# A nanobody at the surface of PncC

The starting design is a 124-residue nanobody that sits across helices and a neighbouring strand of its target, the bacterial nicotinamide-nucleotide amidohydrolase PncC. Every structure and binding effect described here is computed, not measured.

Target sequence: MDTQFLAEQVGQLLQQRGLSLGLAESCTGGLVAAYITNVAGASGYFLGGIVAYSVEVKYRLLGVSRRTLKSHGAVSAETAQEMARGARERLRVDVAVAITGIAGPTGALPGKPVGLTFMALAGPDSTLVRKYLWAGDRRANRESSARAALELLAEYLEQH

Starting nanobody: EVQLVESGGGLVQPGGSLRLSCAASRFLIMLYDLYWVRQAPGKGLEWVSEINADDGTTKYPDSVKGRFTISRDNAKNTLYLQMNSLRPEDTAVYYCAAQRRVVAVGNTGDIGKRGQGTLVTVSS

This is the structural model for those sequences.
Amino acid sequence: MDTQFLAEQVGQLLQQRGLSLGLAESCTGGLVAAYITNVAGASGYFLGGIVAYSVEVKYRLLGVSRRTLKSHGAVSAETAQEMARGARERLRVDVAVAITGIAGPTGALPGKPVGLTFMALAGPDSTLVRKYLWAGDRRANRESSARAALELLAEYLEQH
Amino acid sequence: EVQLVESGGGLVQPGGSLRLSCAASRFLIMLYDLYWVRQAPGKGLEWVSEINADDGTTKYPDSVKGRFTISRDNAKNTLYLQMNSLRPEDTAVYYCAAQRRVVAVGNTGDIGKRGQGTLVTVSS
């Protein structure tokens, strides 16, 4: 399945619904934003993203609490949710998607293997959270995460 | 909310052909495994074709293999079934169906969708 084509289709849904989009990326490093901005006319719904690659940037720019970072770590459902909500608030968008994970080949922690990725979507009325465990190398895991972020957005738009 | 609408059924003579369409609204078929199933009078549902969401691989049971072809147009959000060399035993209500492939860990909440069906009658 073509991830770029999926980004085009999701963009059409956002436009049809009149919804704006923002991103909070970590392990994907801007790859989701790259797929989105390849779509001509994306400025009509995409306001921007924050690449929060460090714990400090998650805290300072996205408002992820120090308690959450200490208690659950940067790669957790709790951190993903706060990243998404922070992006929604800071970018002033209707919907925000957040991605945090361990692309590899190193970076595993106790109970957190390489490939572990959490995503959250914060909308006006609800938050979605997803957990993934990718089995590829670093490049493949980043690509899988970018694809899954667009799929999560499509899922939200299907239901809303 | 989410809808699949089949069309293209009708009366056809043995040996004839029909093309069924299934238009999807409010969701993207590219994310779903897609199926055609049929229900002959007095019988249960029979799977007759499948196309995989990811790689587009198609599958058919022996009863229709070589005669039926499933295809999709993701840009038009539409699924098709080309039926050739039709036989009286192909008479059935044909339904399209979609099932979401879930790759997330810990939640397998399958989302299945099925249309209302279109009648195909193969008779002299």
């Amino acid at each position: 399945m073509d991830t770029q084509f999926l980004a085009e289709q999701v963009g059409q849904l956002l436009q049809q619904r009149g919804l704006s989009l923002g991103l909070a990326e970590s392990c994907t490093g801007g790859l989701v934003a790259a797929y989105i901005t390849n779509v001509a006319g994306a400025s009509g719904y995409f306001l921007g993203g924050i690449v929060a690659y460090s714990v400090e940037v998650k805290y300072r720019l996205l408002g992820v609490s120090r308690r959450t970072l200490k208690s659950h770590g940067a790669v957790s459902a709790e951190t993903a949710q706060e990243m998404a909500r922070g992006a929604r608030e800071r970018l002033r968008v209707d919907v925000a998607v957040a991605i945090t994970g361990i692309a590899g080949p190193t970076g595993a922690l106790p109970g957190k293997p390489v490939g572990l990725t959490f995503m959250a979507l914060a909308g006006p009325d609800s938050t979605l959270v997803r957990k993934y465990l990718w089995a590829g190398d670093r490049r493949a895991n980043r690509e899988s995460s970018a694809r899954a972020a667009l799929e999560l957005l499509a899922e939200y738009l299907e239901q809303h | 909310e989410v809808q699949l609408v089949e069309s293209g059924g009708g009366l056809v003579q043995p040996g004839g052909s029909l093309r069924l369409s299934c238009a999807a609204s409010r969701f993207l078929i590219m994310l779903y495994d897609l199926y055609w199933v049929r229900q002959a009078p007095g019988k249960g549902l029979e799977w007759v074709s499948e196309i995989n969401a990811d790689d587009g691989t198609t599958k058919y049971p022996d009863s229709v293999k070589g005669r039926f072809t499933i295809s999709r147009d993701n840009a038009k959000n539409t699924l098709y079934l080309q039926m050739n060399s039709l036989r009286p035993e192909d008479t059935a209500v044909y339904y399209c169906a979609a099932q979401r492939r879930v790759v997330a860990v810990g939640n397998t909440g399958d989302i299945g969708k099925r249309g209302q069906g279109t009648l195909v009658t193969v008779s002299s």

Residues are numbered sequentially along each chain, not by an antibody scheme. The binder's CDR1 loop lays L28, M30 and L31 against the target's N-terminal helix, where framework residues N74 and A75 also meet target F5. Binder F27 and Y32 reach target E158 on the C-terminal helix, while binder R26 lies near the similarly charged target R17. From CDR3, R100 and K113 form salt bridges with target E155 and E158, respectively, and V105 rests on target K131 in the strand.

## The terminal helices

The first variant, K113→Y in CDR3, leaves predicted affinity about the same. The lysine's salt bridge with target E158 becomes a hydrogen bond from tyrosine, which suggests that a neutral donor can serve this carboxylate about as well as a charge. The starting design is kept.

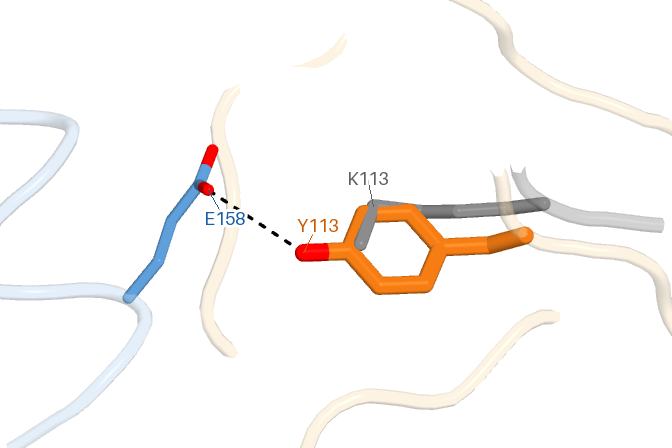
K113→Y beside target E158, with the old side chain in gray, the new one in orange and the target in blue. These views use one predicted model apiece and draw its polar contacts as dashes; some don't hold up in repeat predictions, and the text doesn't count them.

With L28→G in CDR1, predicted binding is weaker. Leucine lies against target Q9 and L13, whereas the glycine variant cannot be placed reliably on the target. Glycine has no side chain to cover this patch and makes a loop more flexible, and either effect could account for the loss.

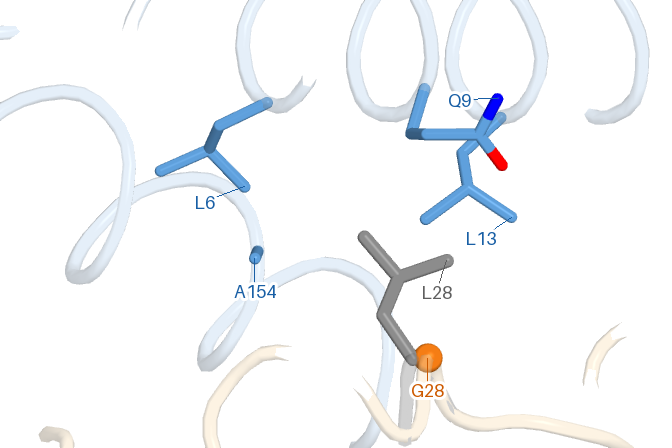
L28→G, laid onto the earlier design's pose, with target L6, Q9, L13 and A154.

Computed binding goes down for R100→Y in CDR3. Arginine pairs with target E155, and a neutral ring cannot reproduce that salt bridge. The missing charge is a plausible cause, although the variant's pose is too uncertain to say what tyrosine touches.

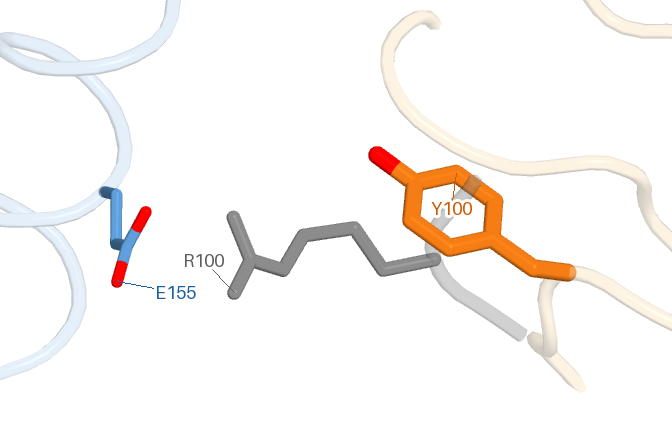
R100→Y, superimposed on the earlier design's pose, with target E155.

The R100→H variant is also expected to be a weaker binder. Histidine is shorter than arginine and mostly uncharged at neutral pH, so it is probably a poorer partner for target E155. No dependable pose is available to confirm this, and R100 stays.

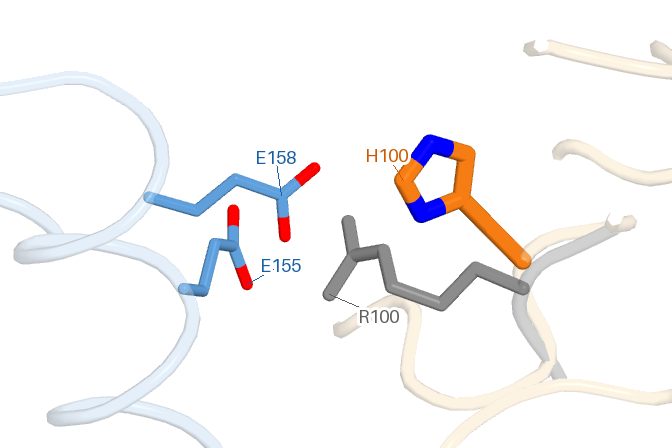
R100→H, overlaid on the earlier design's pose, with target E155 and E158.

Back in CDR1, M30→F makes the modelled interaction weaker. The flexible methionine fits against target M1, F5 and L6. Phenylalanine is also hydrophobic, but its rigid ring may not follow that surface; its own contacts remain unresolved.

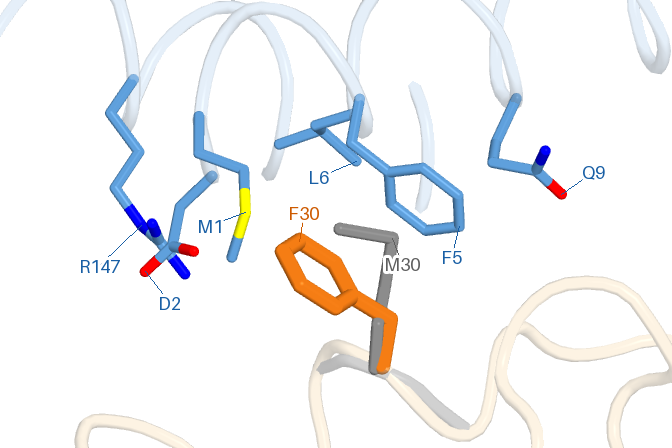
M30→F among target M1, D2, F5, L6, Q9 and R147.

Predicted affinity decreases with L28→S. Serine is small and polar, an unlikely substitute for leucine against target Q9 and L13, and the variant has no well-defined placement. Taken with the glycine result, this points to lost nonpolar bulk more than to loop flexibility alone.

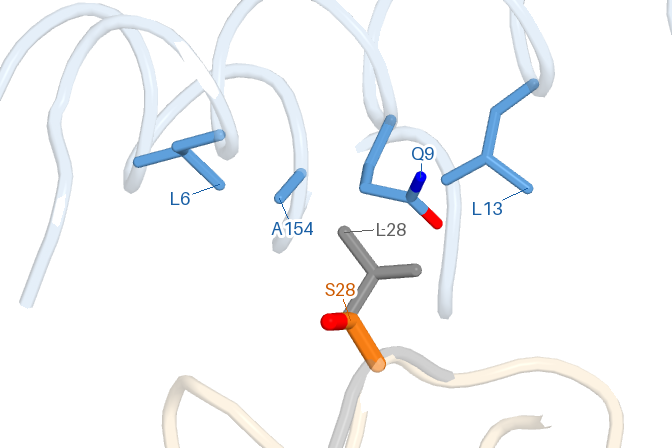
L28→S, set onto the earlier design's pose, with target L6, Q9, L13 and A154.

For M30→I, predicted binding is weaker. Where methionine covers target M1, F5 and L6, isoleucine cannot be assigned trustworthy contacts. It is similar in size but branches close to the backbone. As with phenylalanine, hydrophobicity seems insufficient without methionine's slender, adaptable shape. The starting nanobody remains the best design so far.

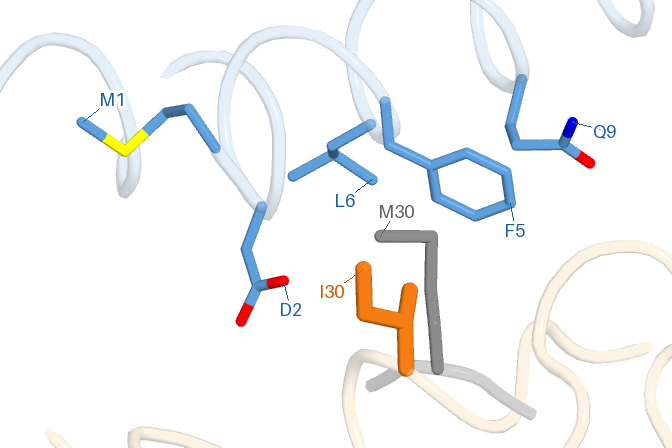
M30→I with target M1, D2, F5, L6 and Q9.

## CDR3 between helix and strand

The replacement G109→K increases predicted affinity. Glycine makes no consistent target contact, while lysine just grazes target E155 and Q159. Meanwhile, binder R100 loses its salt bridge with target E155. An added positive charge may suit this acidic helix, but such light contacts do not fully explain the gain. K109 is carried forward.

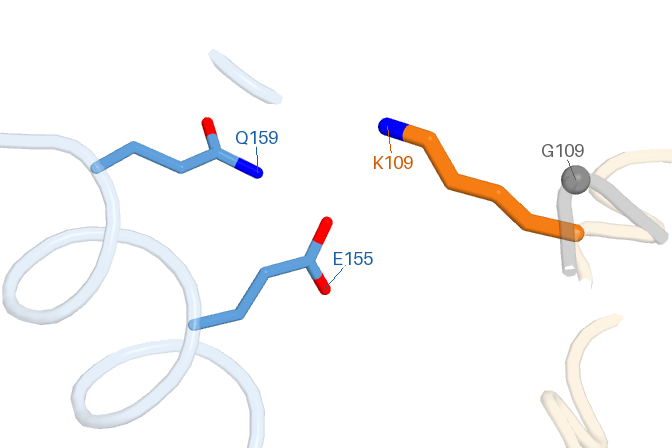
G109→K near target E155 and Q159.

On this background, the modelled interaction gets weaker with V105→D. In the best design so far, valine lies against target K131 and Y132, and its backbone forms a hydrogen bond with that of K131. Aspartate only brushes that lysine. Opposite charges might look attractive, but the site appears to depend on nonpolar contact and backbone pairing, both well suited to valine. V105 is retained.

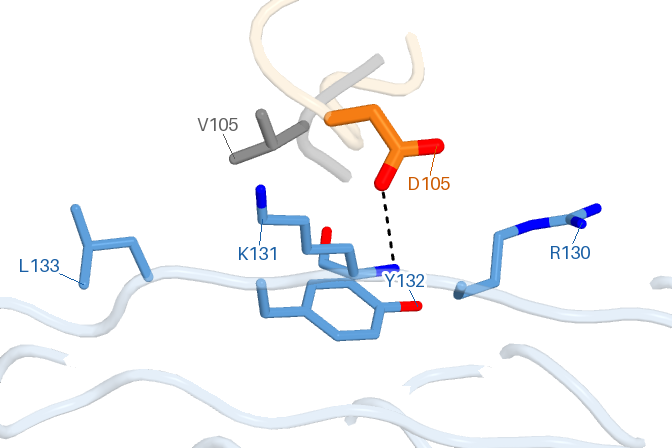
V105→D alongside target R130, K131, Y132 and L133.

Computed binding goes up with V102→I. Valine has no lasting contact with the target, whereas isoleucine settles against target E155. The extra carbon probably supplies the necessary reach, and even a charged glutamate has methylene groups that a nonpolar neighbour can cover. The best design so far now carries V102→I/G109→K.

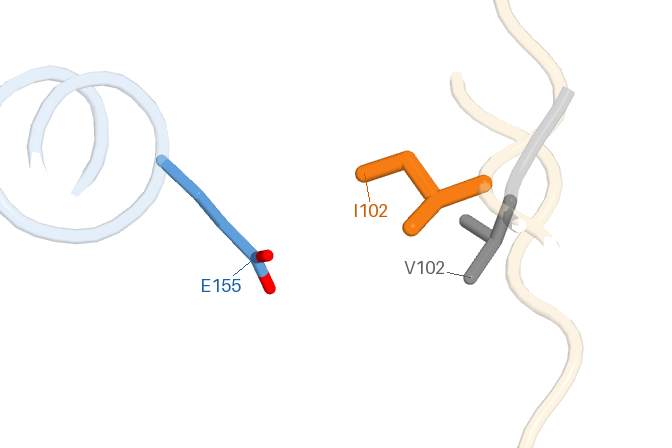
V102→I next to target E155.

## The CDR1 and CDR3 sides of the interface

With L28→V, the nanobody is expected to be a weaker binder. Valine keeps the contact with target Q9 but loses the one leucine makes with target L13. Glycine, serine and valine are all shorter than leucine, so reach is a likely common explanation. Leucine stays in place.

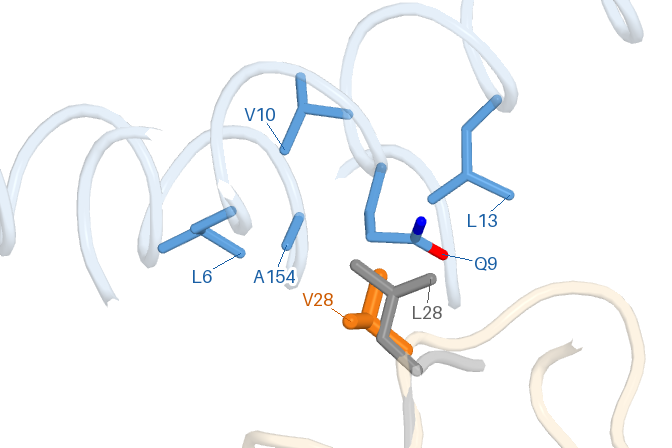
L28→V facing target L6, Q9, V10, L13 and A154.

In CDR3, N107→L makes predicted binding far stronger. Asparagine only skims target V129 and R130, while leucine rests firmly on R130, plausibly along the arginine's hydrocarbon stem. Elsewhere, binder Y32 gains packing against target E158, and binder K113 loses its salt bridge to that residue. The large gain may reflect both the local fit and this wider adjustment. L107 joins the best design so far.

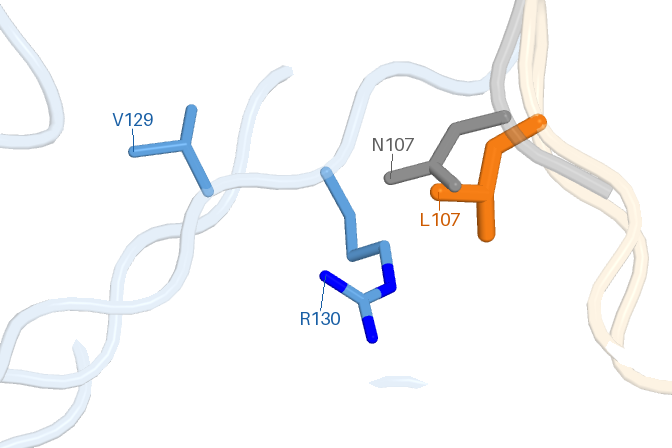
N107→L with target V129 and R130.

Predicted affinity decreases sharply with F27→K in CDR1. Phenylalanine lies against target E158, and although lysine could in principle pair with that glutamate, the variant yields no reliable binding geometry. The ring may provide a broad contact surface or support the loop's shape in a way that lysine cannot. F27 is kept.

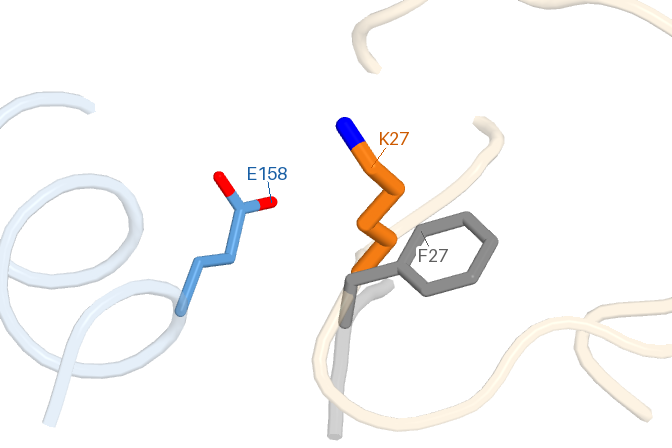
F27→K beside target E158.

## Around target E155 and R130

The modelled interaction gets weaker after I102→Q. Isoleucine's contact with target E155 disappears, and glutamine finds no stable partner. Binder R100 gives up the salt bridge it has by now formed with target E151; instead it hydrogen-bonds to that residue's backbone, leans on target E155 and pairs with target E158. In CDR1, M30 loses contact with target Q9, and R26 is no longer close to target R17. The lost nonpolar contact is a reasonable explanation, though these shifts blur the picture. I102 remains.

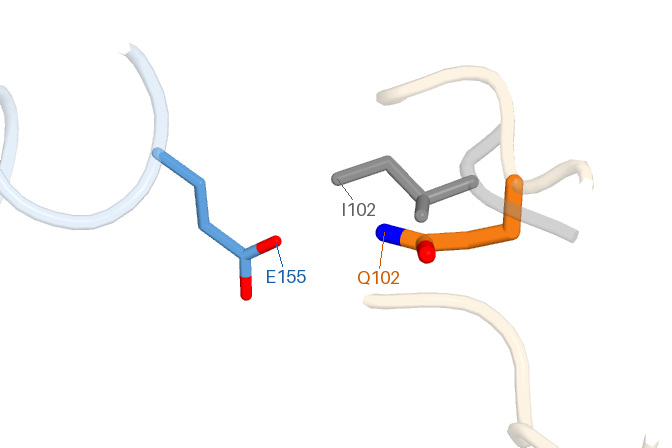
I102→Q near target E155.

Computed binding is essentially unchanged by L107→Y. Tyrosine preserves leucine's packing against target R130 and adds hydrogen bonds to target R130 and E155. Binder A104 also comes to rest on R130, and binder K109 no longer lies near that positive charge. These apparently helpful changes bring no clear advantage, perhaps because the new hydrogen bonds replace ones made with water. Leucine is retained.

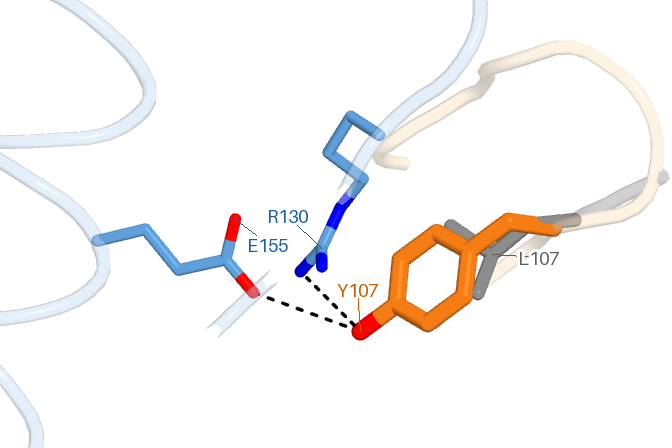
L107→Y with target R130 and E155.

## The whole interface

The best design overall carries V102→I/N107→L/G109→K, all in CDR3. It is expected to be a far stronger binder than the starting nanobody, and its interface is modelled with confidence.

Final nanobody: EVQLVESGGGLVQPGGSLRLSCAASRFLIMLYDLYWVRQAPGKGLEWVSEINADDGTTKYPDSVKGRFTISRDNAKNTLYLQMNSLRPEDTAVYYCAAQRRIVAVGLTKDIGKRGQGTLVTVSS

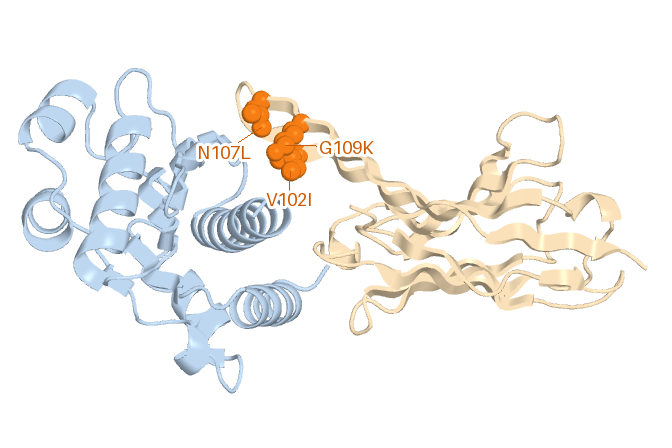
The final complex, with the target in pale blue, the binder in pale orange and the side chains introduced by V102→I/N107→L/G109→K as orange spheres.

At the target's N-terminal helix, the predictions favor nonpolar side chains of particular shapes: leucine at binder position 28, long enough to reach target L13, and flexible methionine at 30. Shorter residues at 28 and phenylalanine or isoleucine at 30 are disfavored. Target E158 is met by the binder's aromatic F27 and Y32, while binder position 113 tolerates either lysine or tyrosine in the starting design.

In CDR3, the predictions favor hydrophobic contact even with charged target residues: binder I102 on target E155, binder V105 on target K131 and Y132 with its backbone hydrogen bond intact, and leucine or tyrosine at binder position 107 on target R130. Long, positive side chains suit the acidic helix, where binder R100 and K109 end up paired with target E151 and E155, although K109 also lies near the like charge of target R130. The changes to avoid, by these predictions, are exchanging binder R100 for tyrosine or histidine and trading the nonpolar contacts at binder positions 27, 102 or 105 for polar or charged groups, even when the nearest target residue offers a complementary charge.